Changing a minibinder against a GFA family protein

The starting design is a 65-residue minibinder that lies against a GFA family protein from Hoeflea, mainly through its first two helices.

Starting design: NPLRREVDRLRREELAHAAQKFAAMPGASAETYLKYVRIINERYRRSVAQVAAGEIPDAIKQPMQ

Target, possibly one domain of the protein: MASRSIHLGGCLCGAIRFEARAPASNPHTCSCKMCQRHTGCPTSVWVDFPKDAVSWTGPGGAPSVYRSSDYSSRAFCQVCGSTLGAIDDQPTIALLVGCFDKPGRSDLVPVAHSYTGSRPKWWRIKVHSK

Computed backbone of the complex, before any changes:
Amino acid sequence: MASRSIHLGGCLCGAIRFEARAPASNPHTCSCKMCQRHTGCPTSVWVDFPKDAVSWTGPGGAPSVYRSSDYSSRAFCQVCGSTLGAIDDQPTIALLVGCFDKPGRSDLVPVAHSYTGSRPKWWRIKVHSK
Amino acid sequence: NPLRREVDRLRREELAHAAQKFAAMPGASAETYLKYVRIINERYRRSVAQVAAGEIPDAIKQPMQ
């Protein structure tokens, strides 16, 4: 049985890998316009971790970042372009569930849905929450 | 005004998103949360002023988290 306090993942090419050693916090969907542009998806799924709980363990080290707001930066792999997460100044790194090695774990089921009113009208995919 | 309603909706969404994040994160500080609330509110005040001036508000032109 995998530890509930360890989550592994990375980018498409393997240069950027992460190890998050904390319980998943606030798994959620987001459809804000910035998330849509960052990910290319009308809805994306994120999980929050304390910044000090996330280690960058791949051969490419830490991801590249783009300062996206006054309090946050968007993380990506500069080799393959994969979007990885959002790094707030405090307290969290949010990681995209699609980058996780085991995205189907029950502790990743969304508990909140942000900006559902910003979705394209034709986007009607249902995401269940606990 | 449809633009004003959209700016107000986006502000509520960003504040709700921040509240959920901070409520769920063990050890998150109230001081940091209040700083985020101030940053968010300051940004949306500018967008409200743009709507009143007949301009397209930044909140709609520039994606928000």

The binder's first helix runs past target Y115, H28 and N26, and the following loop reaches target P50 and P91. Its second helix meets target Y71 and Q90, and its tail touches target K33. All structures and binding effects described here are computed predictions, not measurements. Each candidate changes binder residues in the baseline, the best design so far, and is compared with it.

Problem: Binder M25 nestles among target D48, F49, P50, P91 and T92, P63 touches target K33, and Q62 and M64 make little contact. What does M25D/Q62R/P63G/M64P do?

Solution: It is computed to be strongly unfavorable, with no reliable pose. An aspartate in a partly nonpolar patch beside target D48 is a plausible cause, though the changes are not separated.

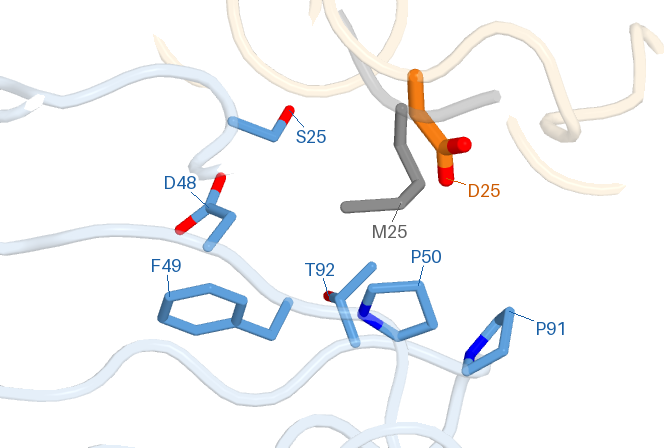
M25D near target D48, F49, P50, P91 and T92, with the old side chain gray, the new one orange and target residues blue. Each close-up shows one of several predicted models, with close polar atoms joined by dashes; the discussion ignores those that don't recur across predictions.

Problem: Binder A24 rests on target N26, and its backbone hydrogen-bonds to target S25. How does A24S fare?

Solution: The change is computed to be unfavorable. Serine keeps both contacts, but binder E14 loses its backbone bond to target Y115. The local contacts do not explain the result.

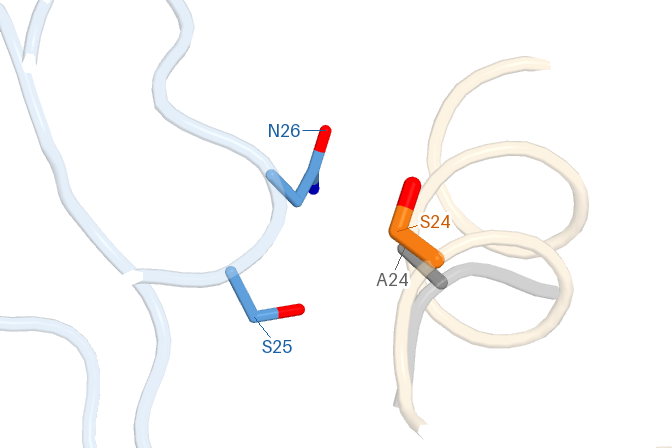
A24S beside target S25 and N26.

Problem: Binder R9 contacts target G117 and S118, E14 hydrogen-bonds to target Y71 and Y115, and R43 grazes target D70. What follows from R9E/E14A/R43Y?

Solution: The computed effect is about neutral, and the baseline stays. E9 and Y43 find no lasting partner, while A14 keeps only the backbone bond to target Y115. The lost side-chain bonds seem dispensable in this combination.

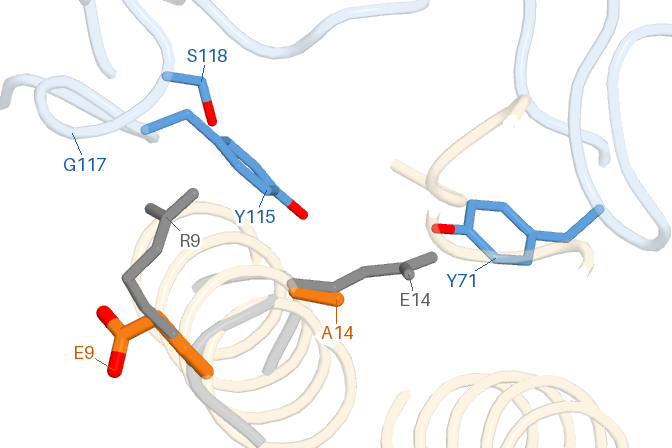
E14A and R9E with target Y71, Y115, G117 and S118.

Problem: Binder S47, in the second helix, has no stable contact with the target. Does S47E matter?

Solution: It is computed to be favorable and joins the baseline. Glutamate makes no lasting contact either, so any explanation is indirect, perhaps its greater tendency to form a helix.

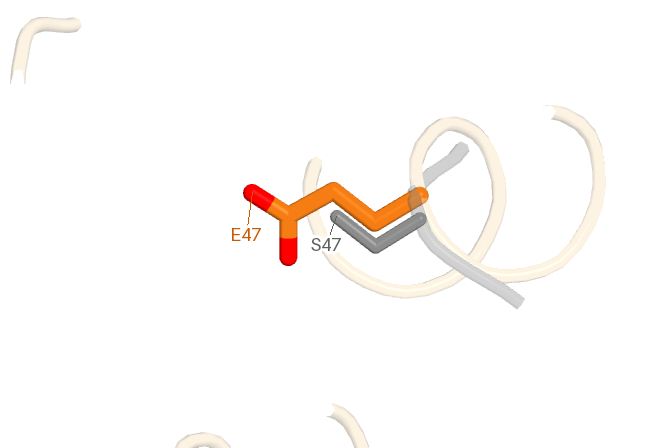
S47E, with no target residue close enough to draw.

Problem: Binder R9 lies by target G117 and S118, E14 bonds to target Y71 and Y115, F22 rests on target P91, and Q65 is free. What about R9V/E14D/F22L/Q65S?

Solution: Together they are computed to be unfavorable. V9 loses contact, D14 bonds only to target Y115, and L22 still meets P91. Binder L10 and E13 lose interactions with target Y115 while H17 gains one, suggesting a poorer seating of the helix.

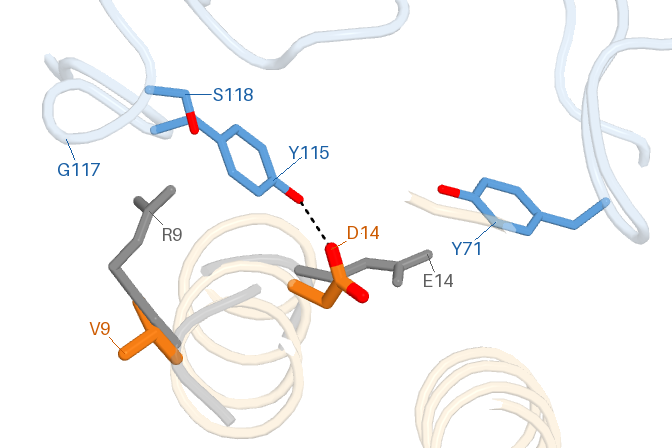
E14D and R9V near target Y71, Y115, G117 and S118.

Problem: Binder I39 sits against target D70 and Y71. What is the effect of I39F?

Solution: This single change is computed to be highly unfavorable. Phenylalanine retains target Y71 but loses D70, so the broad ring probably fits less well than a compact, branched side chain.

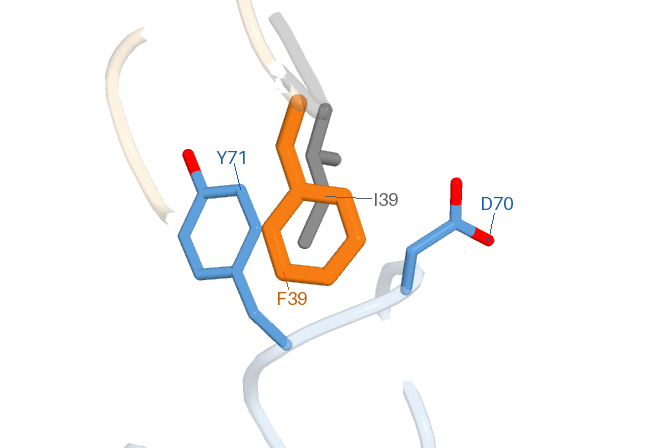
I39F beside target D70 and Y71.

Problem: Binder A18 has no regular partner, Q20 bonds to target N26 and touches A112, and P63 meets target K33. How does A18L/Q20R/P63Y compare?

Solution: The set is computed to be favorable and is carried forward. R20 keeps target A112 and bonds to S114 in place of N26. Y63 spreads across target K33, M34 and R37, with a backbone bond to R37, while L18 stays off the interface. The broader tail contact may help, but no change is isolated.

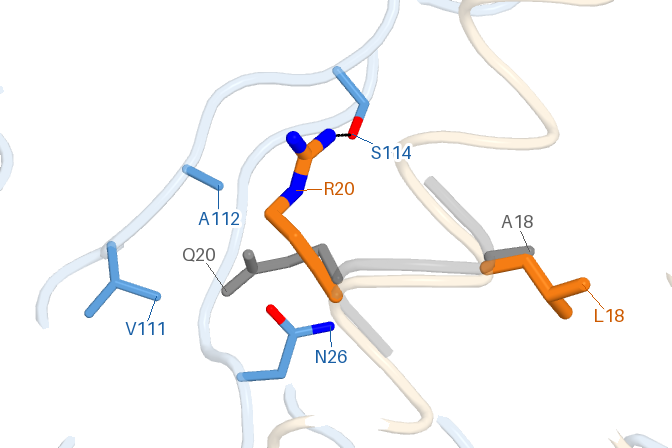
Q20R and A18L with target N26, V111, A112 and S114.

Problem: Binder T32 touches target Q90, Y63 covers target K33, M34 and R37, and N1 and M64 are unengaged. What comes of N1Q/T32E/Y63F/M64I?

Solution: The result is computed to be unfavorable. E32 and F63 keep the same neighbors, and Q1 and I64 add none. The backbone bond to target R37 disappears, as does binder I39's contact with target Y71, and either loss may contribute.

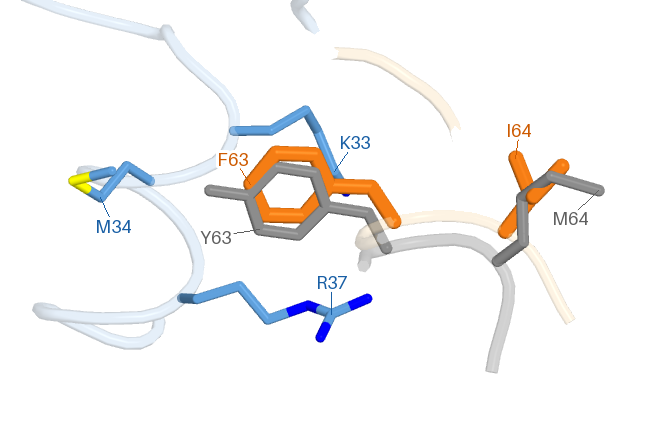
Y63F and M64I near target K33, M34 and R37.

Problem: Binder R20 engages target A112 and S114, F22 target P91, A24 target S25, and Y36 target Y71 and Q90. What happens with R20W/F22N/A24K/Y36H?

Solution: The combination is computed to be very unfavorable. W20 lies across target N26, H28 and A112, N22 moves to target Q90, K24 meets target N26, and H36 bonds to target D89. These contacts apparently cannot make up for the lost hydrogen bonds and aromatic packing.

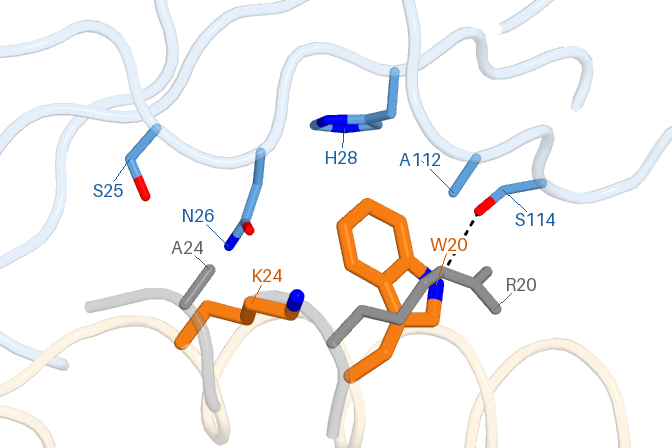
R20W and A24K among target S25, N26, H28, A112 and S114.

Problem: Binder R9, R20, A24 and Y36 hydrogen-bond to target S118, S114, S25 and Q90, respectively. Where does R9D/R20K/A24L/Y36K lead?

Solution: It is computed to be sharply unfavorable, and no dependable pose emerges. Losing the ring against target Y71 may matter, but blame cannot be assigned.

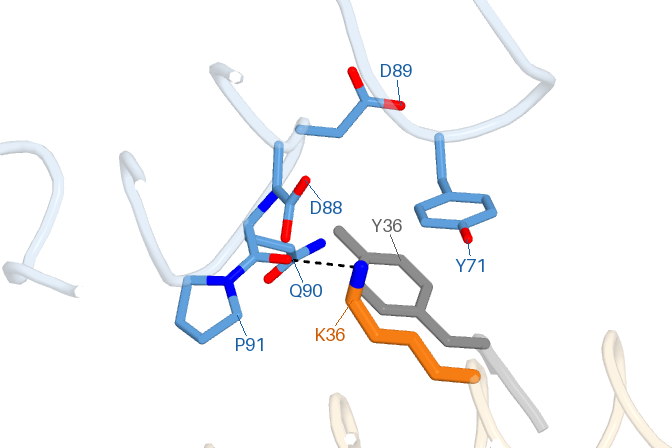
Y36K near target Y71, D88, D89, Q90 and P91.

Problem: Binder R9 contacts target G117 and S118, Q62 brushes target R37, and I56 and M64 lack steady partners. What does R9F/I56T/Q62R/M64P bring?

Solution: These changes are computed to be favorable and enter the baseline. F9 lies against target Y115 and G117, T56 stays free, and R62 and P64 skim target R37. Binder K21 gains a bond to target T92, while Y63 loses its bond to R37. Aromatic packing by F9 is a plausible, unisolated contributor.

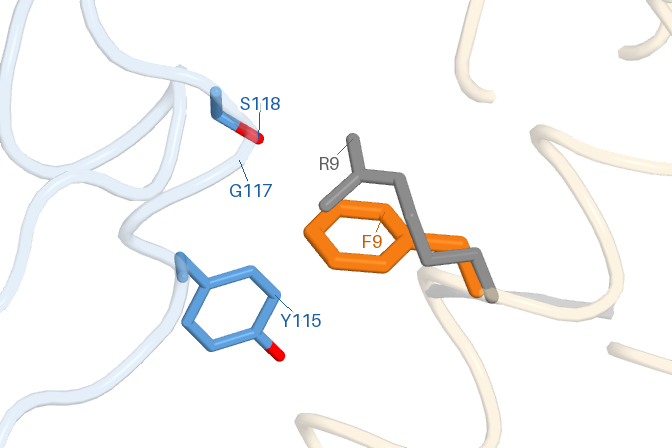
R9F with target Y115, G117 and S118.

Problem: Binder R20 bonds to target S114, M25 fills the patch around target P50, A52 is free, and Y63 covers target K33, M34 and R37. How does R20Q/M25D/A52E/Y63G do?

Solution: Computed to be strongly unfavorable, it leaves D25 only grazing target P91 and T92, and G63 only grazing R37. Q20 returns to target N26, and E52 touches nothing steadily. Thinner packing at both the loop and the tail is the likely cost.

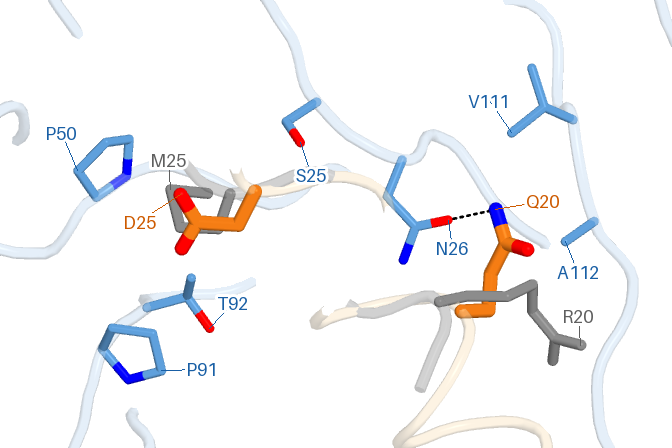
M25D and R20Q with target N26, P50, P91, T92 and A112.

Problem: Binder L10 leans on target Y115, R20 on target A112 and S114, and I39 on target D70 and Y71. What results from L10G/R20K/I39Q?

Solution: The trio is computed to be unfavorable by a wide margin. G10 offers only a backbone bond to target Y115, and K20 and Q39 make glancing contacts. A new salt bridge from binder R43 to target D70 seems insufficient to offset the lost packing.

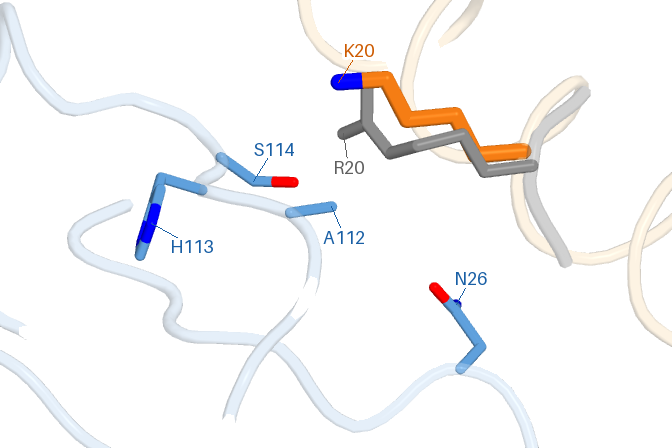
R20K near target N26, A112, H113 and S114.

Problem: Binder K21 forms a salt bridge with target D88 and a hydrogen bond with T92. What does K21F do?

Solution: On its own it is computed to be highly unfavorable, leaving no trustworthy pose. Phenylalanine can form neither interaction, which suggests that this acidic site needs a positive partner.

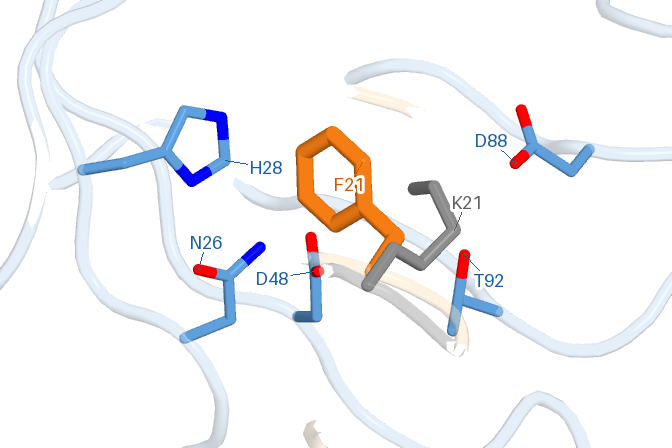
K21F, laid onto the baseline's pose, near target D48, D88 and T92.

Problem: Binder L10 and E13 press on target Y115, E13 also bonds to its backbone, and M25 sits by target F49 and P50. How about L10V/E13L/M25Q?

Solution: The effect is computed to be severely unfavorable, with no convincing pose. Leucine cannot supply the side-chain hydrogen bond and glutamine is more polar than methionine, so both sites may suffer.

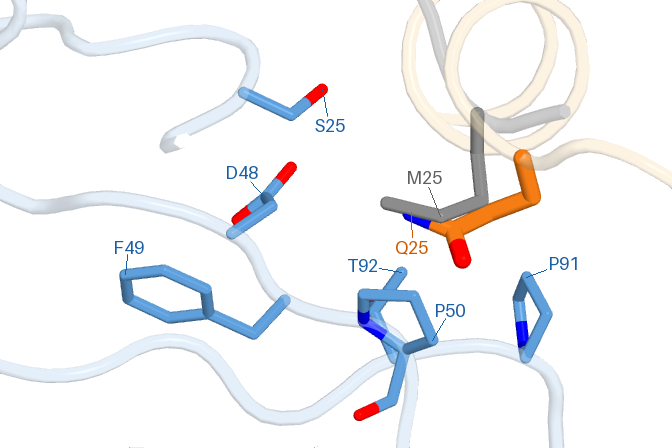
M25Q among target D48, F49, P50, P91 and T92.

Problem: Binder F22 rests against target P91. What is the outcome of F22Y?

Solution: It is computed to be unfavorable. Tyrosine keeps P91 and bonds to the backbone of target Q90, but binder Y36 stops packing against Q90 and I39 leaves target Y71. The hydroxyl may unsettle the second helix.

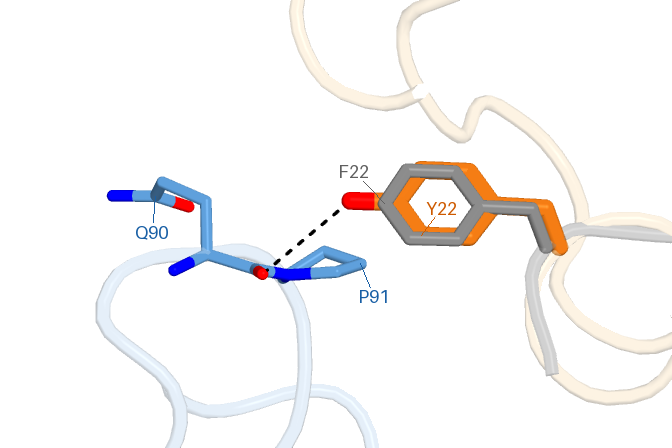
F22Y beside target Q90 and P91.

The best design carries R9F/A18L/Q20R/S47E/I56T/Q62R/P63Y/M64P. Its binding is computed to be far more favorable than the start's, with a confidently predicted interface.

Best design: NPLRREVDFLRREELAHLARKFAAMPGASAETYLKYVRIINERYRREVAQVAAGETPDAIKRYPQ

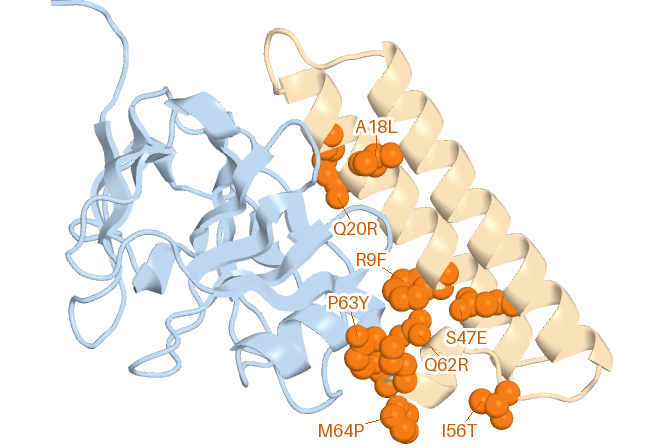
The final complex, with the target pale blue, the binder pale orange and side chains that differ from the start as orange spheres.

The predictions favor a binder with lysine at 21 against target D88 and T92, compact isoleucine at 39 against D70 and Y71, phenylalanine at 22 on P91, and alanine at 24. Single changes support these choices, along with glutamate at 47, away from the interface. Grouped changes point less firmly to nonpolar methionine at 25 by target F49 and P50, arginine at 20 toward S114, and tyrosines at 36, by Y71 and Q90, and at 63, over K33, M34 and R37. Around target Y115, they favor binder F9 and L10 for packing and E13 for a hydrogen bond. The predictions argue against a ring at 21 or 39, a hydroxyl at 22 or 24, a polar side chain at 25, and trading established packing for a new polar contact.